Tuning a nanobody against an ATP-binding protein

The nanobody covers a patch of its target, an ATP-binding protein, where a helix lies beside a beta strand. The helix presents a mixture of small, polar and hydrophobic side chains, while the strand offers aromatic rings and backbone groups available for hydrogen bonding. All structures and effects on binding described here are computed, not measured.

Target sequence: MRLFDGPLDLSWRHCATTSDFLADLFALRFQSSRNDYMEVRHSIGYLVNELIENAVKFRAPGEIVIEASMDSECFKLKVSNDVDGENASEFQSLLADITVGDPKDLLIQRIEANAANPDMTGSGLGLLTLMSDYGARLAWIFSPADESDRICLETYASIPISQTHN

Starting nanobody: QVQLVESGGGLVQAGGSLRLSCAASGSTVSRYNMGWYRQAPGKQRELVAVIYTLGTTAYADSVEGRSTISSDNAKNTVYLQLSSLKPEDTAVYYCNALRAFGAPLDWPESYWGQGTQVTVSS

Predicted starting complex, target first:
Amino acid sequence: MRLFDGPLDLSWRHCATTSDFLADLFALRFQSSRNDYMEVRHSIGYLVNELIENAVKFRAPGEIVIEASMDSECFKLKVSNDVDGENASEFQSLLADITVGDPKDLLIQRIEANAANPDMTGSGLGLLTLMSDYGARLAWIFSPADESDRICLETYASIPISQTHN
Amino acid sequence: QVQLVESGGGLVQAGGSLRLSCAASGSTVSRYNMGWYRQAPGKQRELVAVIYTLGTTAYADSVEGRSTISSDNAKNTVYLQLSSLKPEDTAVYYCNALRAFGAPLDWPESYWGQGTQVTVSS
């Protein structure tokens, strides 16, 4: 799936529509169990929405490429987008803060910090929630381009989908 | 594939300073998150400092304020400057190159040096 800045710029509504589509599409595998369907749909929807929102928030002009797949154990998502150098540096600072240590402890600390300073970005809370509460494994690769202030960002994610067969 | 060679370790008096070097070959250091880790006898390997691909740095609390990580892309080398050394800093120091932030999903591109011994006498 490819998303573009057309004549109408990408918005939060486009993120929600995309996440709902992918959540519905991949949760169909579990349609024989209402509880499993609802849990998988929620988890995929939250993951996709959070990662696409980050891609839209930090994007440079260009397309956002979304690759989704599911096997018997995991739902996997890859989001690729370009980021300008300033936004890339800001996001690397966030990642430095949230990828070292226990995600649950970091989530609590970040909730308290955001309450004290409303100017902080909210993207760290969603990523920490994914890691602490959804069992998400998240990875980010930055590939600097020569002679430009553009950075290619690849975001990889997986969440477990086979832990509940009750 | 990346090879990493640490140097600059040795015996130093408490309160002294030391500069560790990590020379890389096979790829450029600018493509990796470059880190220094240490392992004291009987302890787990722990992060000391990291320099990320876009220049952001992070330090363990135990060395913050008395360590500096830097890179020289022309020499393809990463440095760790340690000052105000304490006996607790005695460990084998390892250089690491890691392609990604976060938890690896599959085969993360990660490389380690063989380590250099730092011994701080009181």

Numbering is sequential along each chain and follows no antibody scheme. The binder's CDR2 loop meets the helix: Y52 rests on target A96, and T53 and the backbone of L54 hydrogen-bond to target Q92. CDR3 follows the strand, where binder F101 and A103 form backbone hydrogen bonds with target W140 and L138, respectively. Each variant is built from and compared with the baseline, the best design so far.

The first variant combines Y52L with L105Y and is predicted to weaken binding. Originally, binder Y52 lies against target A96 and binder L105 against target R137. In the variant the nanobody docks differently, with L52 on target L107 and D133, and Y105 on target K57. Either substitution could be behind the move, and neither is kept.

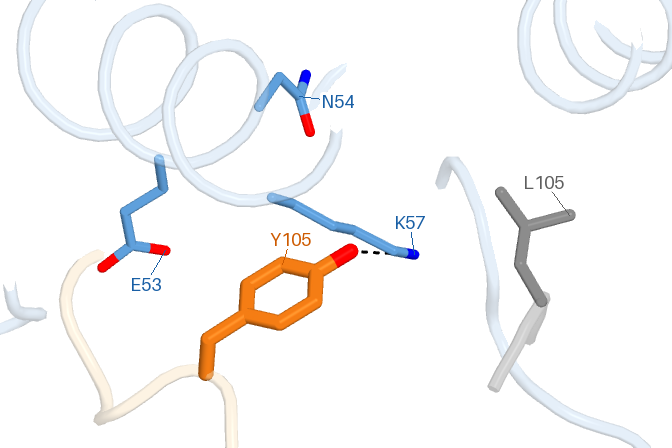
Binder L105Y is shown in an overlay of the two designs, with the old side chain gray, the new one orange, and target E53, N54 and K57 blue. In every panel, a dashed line is a polar contact in that particular model; the discussion ignores those that don't recur across predictions.

Pairing Y52P with R99F is predicted to weaken binding greatly. In the baseline, binder R99 lies along target I141 and hydrogen-bonds to target S143. Phenylalanine cannot make that side-chain bond, while proline removes the aromatic ring over target A96 and constrains CDR2. No reliable complex emerges to tell these effects apart, and the baseline stands.

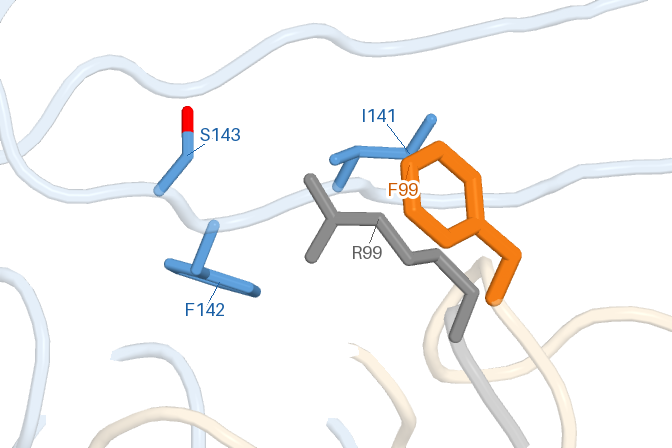
Binder R99F is shown with target I141, F142 and S143.

T28S, made alone, leaves predicted binding essentially unchanged. Neither threonine nor serine at this CDR1 position keeps a consistent contact with the target, so the lost methyl group probably matters little. The baseline retains T28.

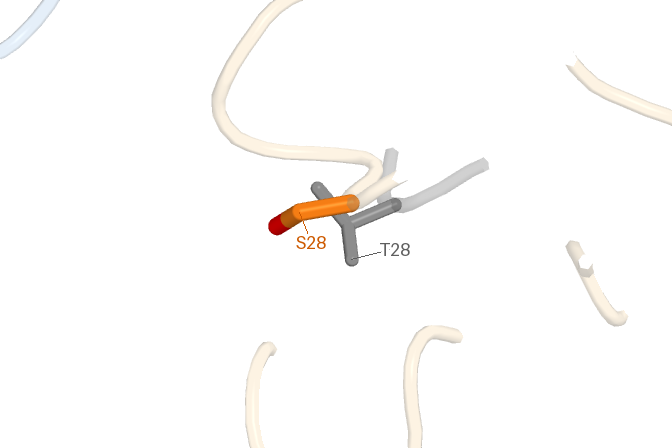
Binder T28S is shown, with no target residue near enough to draw.

With L54V and R99S together, predicted binding weakens sharply. Binder L54 normally nestles against target A88, Q92 and I151. Valine has a shorter reach, and serine lacks the long chain that R99 lays on target I141. Lost packing in both loops is a plausible cause, though the variant cannot be placed with confidence. It is discarded.

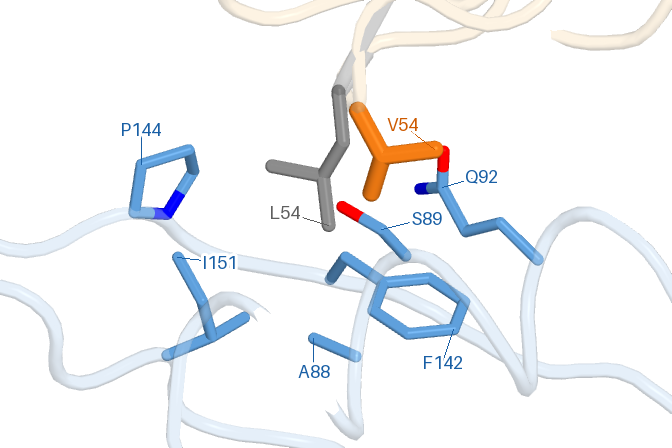
Binder L54V is overlaid on the baseline complex near target A88, Q92 and I151.

The next variant carries L54P and F101Y, and is predicted to bind far more weakly. Binder F101 bridges helix and strand, touching target Q92, L95, W140 and F142. Tyrosine would bring a hydroxyl into this largely hydrophobic site, and proline could distort the backbone that bonds to target Q92. Without a dependable model of the complex these remain guesses, and both substitutions are dropped.

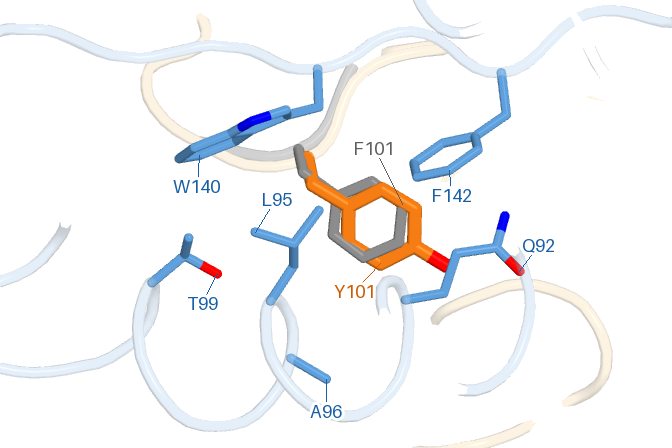
Binder F101Y is shown among target Q92, L95, W140 and F142.

Combining L54G with G102L is also predicted to weaken binding severely. Glycine strips away the binder side chain that meets target A88, Q92 and I151, while leucine adds bulk where binder G102 only grazes target T99 and L138. The nanobody finds no convincing position, so the share of each substitution is unclear. The baseline is unchanged.

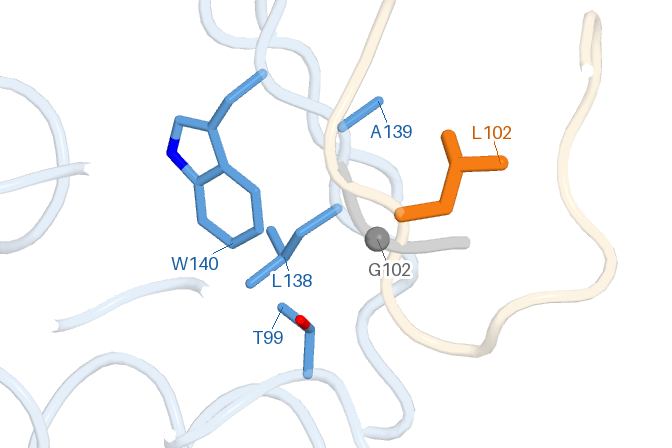
Binder G102L is shown beside target T99, L138, A139 and W140.

For Y52A with F101I, the prediction is much weaker binding. The pair removes aromatic rings from both loops, at target A96 and at the site lined by target L95, W140 and F142. No trustworthy arrangement shows what the smaller side chains do instead, and the variant is set aside.

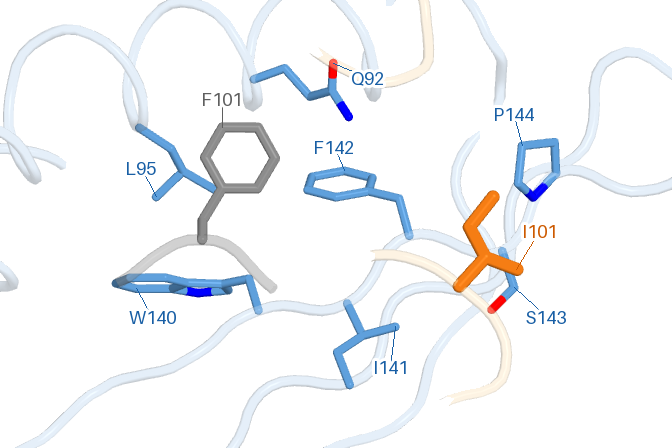
Binder F101I is overlaid on the baseline complex near target Q92, L95, W140 and F142.

Y52R and L54E together are predicted to weaken binding drastically. Both put a charge where an uncharged binder side chain covers the helix, around target A96 and A88. Burying a charge without a partner is costly, which may explain why no well-defined complex forms. The starting design remains the baseline.

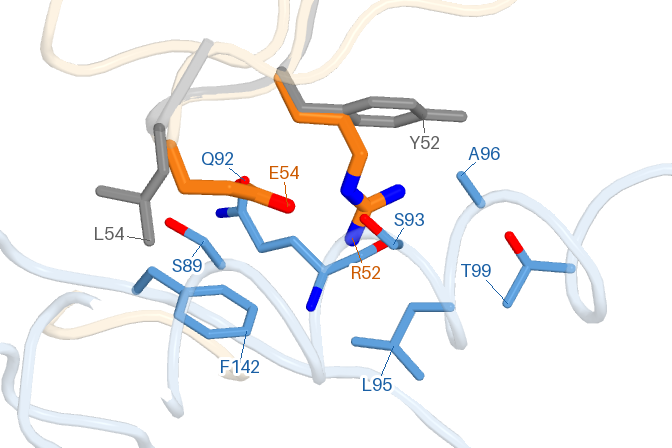
Binder Y52R and L54E are overlaid on the baseline complex near target S89, Q92, S93 and A96.

G102L returns alongside P104G, and this variant is predicted to strengthen binding. The new residues touch the target only lightly: L102 brushes target T99, L138 and A139, and G104 loses the backbone hydrogen bond that proline made to target R137. The gains appear in their neighbours, as binder A103 settles against target M131 and W140, and binder L105 against target L138.

Exchanging a rigid proline for a flexible glycine may let CDR3 fit the strand more closely, although the benefit can only be assigned to the pair. The result also suggests that L54G was the main liability when paired with G102L. Both substitutions enter the baseline.

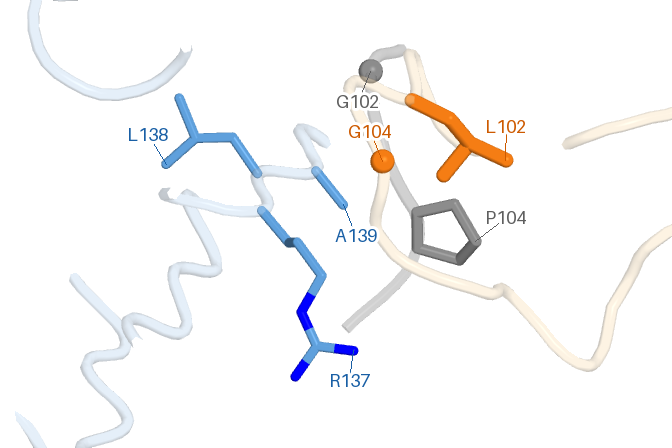
Binder G102L and P104G are shown in an overlay of the two designs, with target R137, L138 and A139.

On this new baseline, L54G with A103P is predicted to weaken binding greatly. Binder A103 pairs its backbone with target L138, and proline has no amide hydrogen to donate to such a pairing. Glycine again removes packing against target A88 and Q92. Either loss could explain why the binding mode becomes uncertain, and neither substitution is retained.

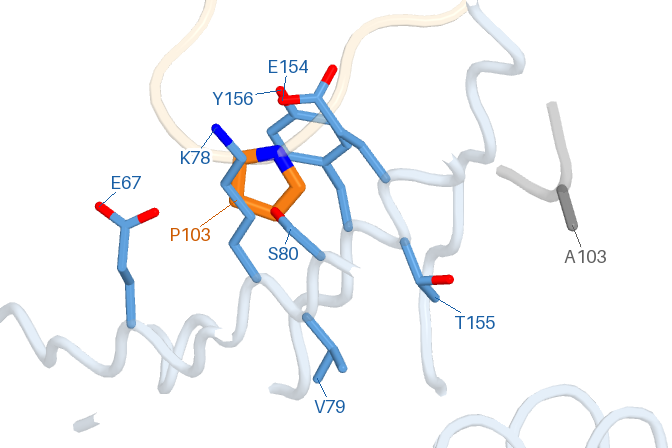
Binder A103P is overlaid on the baseline complex, with target K78, V79, S80, E154 and Y156 among the residues drawn.

Substituting Y52L and F101K gives a steep drop in predicted binding. Lysine would carry a charge into the hydrophobic site at target L95, W140 and F142, while leucine replaces the ring over target A96. The variant has no reliable placement to confirm either explanation, so it is dropped with the cause unresolved.

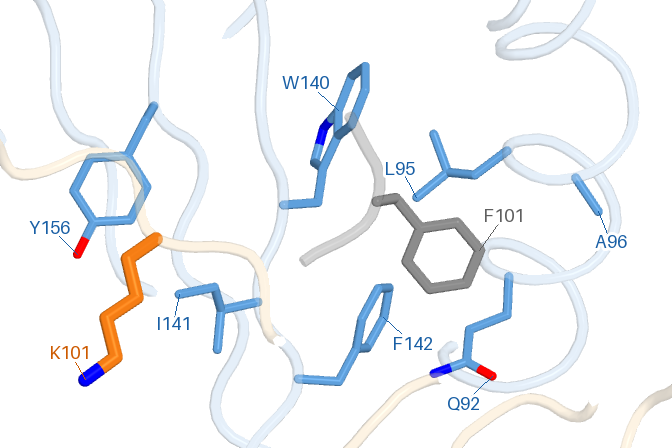
Binder F101K is overlaid on the baseline complex near target Q92, L95, W140 and F142.

A100G on its own is predicted to weaken binding. Binder A100 skims target A139, W140 and I141, and glycine stays in light contact with W140 and I141. So small a difference hardly explains the result, though added flexibility next to binder F101 might. Alanine stays.

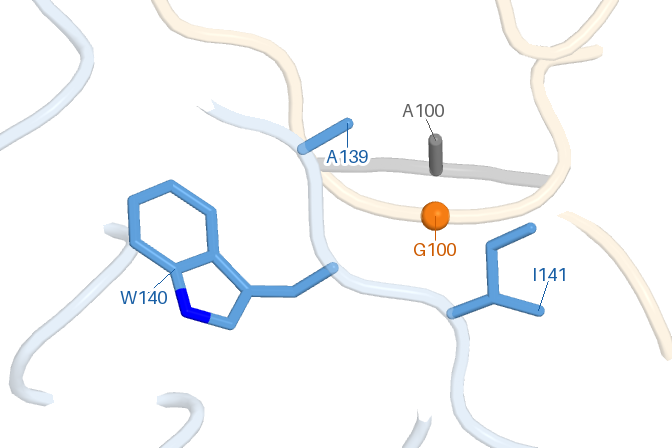
Binder A100G is shown with target A139, W140 and I141.

In CDR2, the single substitution T56H is predicted to weaken binding. Threonine only brushes target S89 and S93, whereas histidine hydrogen-bonds to both the side chain and backbone of target S89 and presses against Q92 and S93. These contacts do not account for the loss, a reminder that a busier interface need not be a better one. Histidine is not kept.

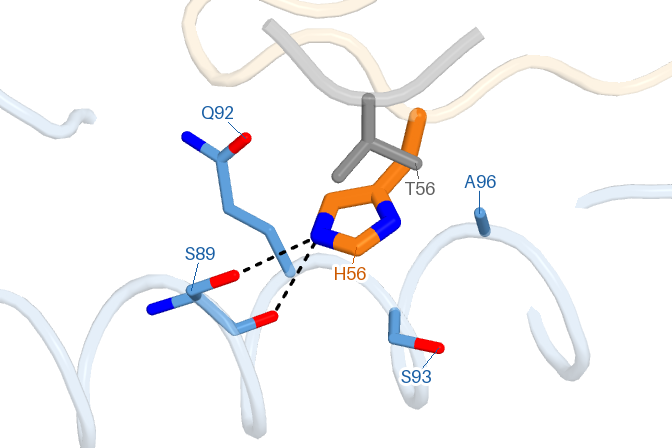
Binder T56H is shown with target S89, Q92, S93 and A96.

A variant with T56P and L105Y is predicted to strengthen binding. Binder P56 turns threonine's glancing contact into packing against target Q92 and S93, and nearby binder L54 now meets target S89. Binder Y105 preserves leucine's contacts with target R137, L138 and A139 and extends to Y156 and A157.

Proline may steady CDR2 against the helix, while the larger ring covers more of the strands. Their contributions cannot be separated, but this outcome makes Y52L the likelier cause of the first variant's shift. T56P and L105Y are both carried forward.

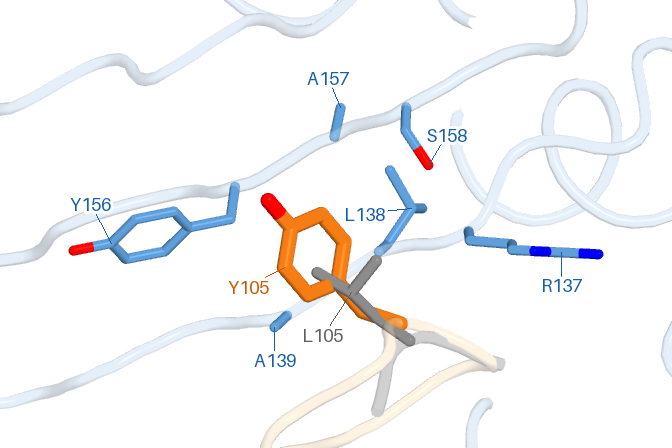
Binder L105Y is shown with target R137, L138, A139, Y156 and A157.

Y52R, now tested alone, is predicted to weaken binding sharply. Tyrosine offers a flat face to the methyl group of target A96, and flexible, charged arginine is probably a poor substitute. No credible complex is obtained, showing that this substitution can disrupt the model without L54E. Y52 remains in the baseline.

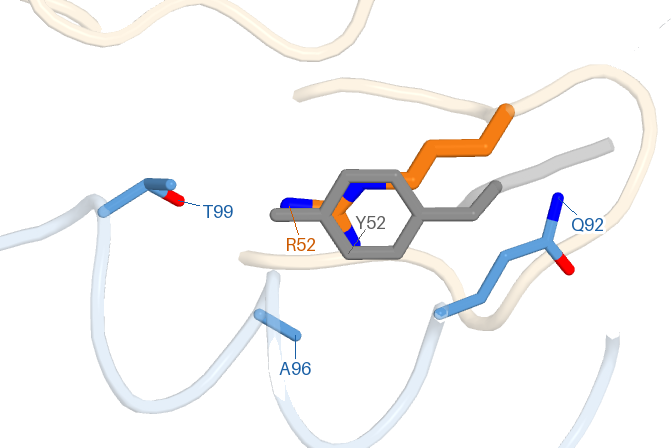
Binder Y52R is shown with target Q92, A96 and T99.

Made by itself, F101I is predicted to strengthen binding. Isoleucine touches the same target residues as phenylalanine, Q92, L95, W140 and F142, and preserves the backbone pairing with W140. Elsewhere, binder Y52 gains contact with target Q92, while binder R99 loses its hydrogen bond to target S143.

A smaller, beta-branched side chain may suit the extended backbone and let CDR2 sit closer. The earlier loss with Y52A and F101I therefore probably owes more to Y52A, although the baseline has changed in between. F101I is kept.

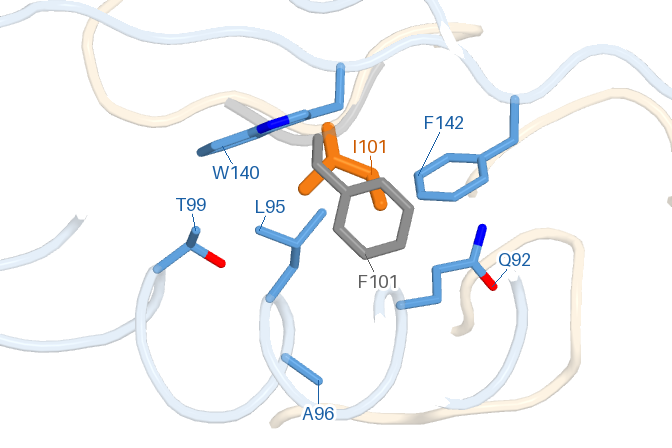
Binder F101I is shown among target Q92, L95, W140 and F142.

This last variant is the best overall. It carries T56P, F101I, G102L, P104G and L105Y, and is predicted to bind far more strongly than the starting nanobody, through a confidently modelled interface.

Final nanobody: QVQLVESGGGLVQAGGSLRLSCAASGSTVSRYNMGWYRQAPGKQRELVAVIYTLGPTAYADSVEGRSTISSDNAKNTVYLQLSSLKPEDTAVYYCNALRAILAGYDWPESYWGQGTQVTVSS

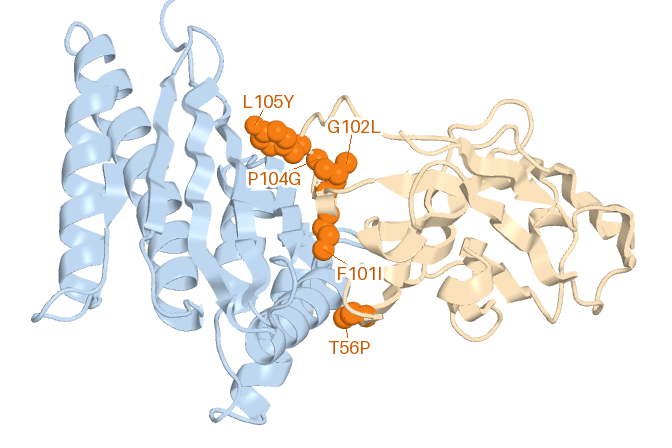
The whole final complex is shown with the target pale blue, the binder pale orange, and the side chains that differ from the start as orange spheres.

Along the target's helix, the predictions favor uncharged packing and hydrogen bonds to Q92. On the binder, that means tyrosine at 52 over target Q92 and A96, threonine at 53 as a hydrogen-bond partner, and leucine at 54 against target A88, S89 and Q92. Proline at 56, adopted together with Y105, adds compact packing, while binder L47 and A58 cover target V100.

Along the strands, they favor backbone pairing from binder positions 101 and 103 to target W140 and L138, surrounded by hydrophobic side chains. Isoleucine suits 101, alanine serves at 103, and leucine at 102 works in combination with glycine at 104. The aromatic rings of binder Y105 and W107 reach target A139 and Y156.

The predictions argue against arginine at binder position 52, histidine at 56 and glycine at 100. Other replacements of Y52, changes to L54 or R99, lysine or tyrosine at 101, and proline at 103 also look best avoided, though the evidence against them comes only from paired substitutions.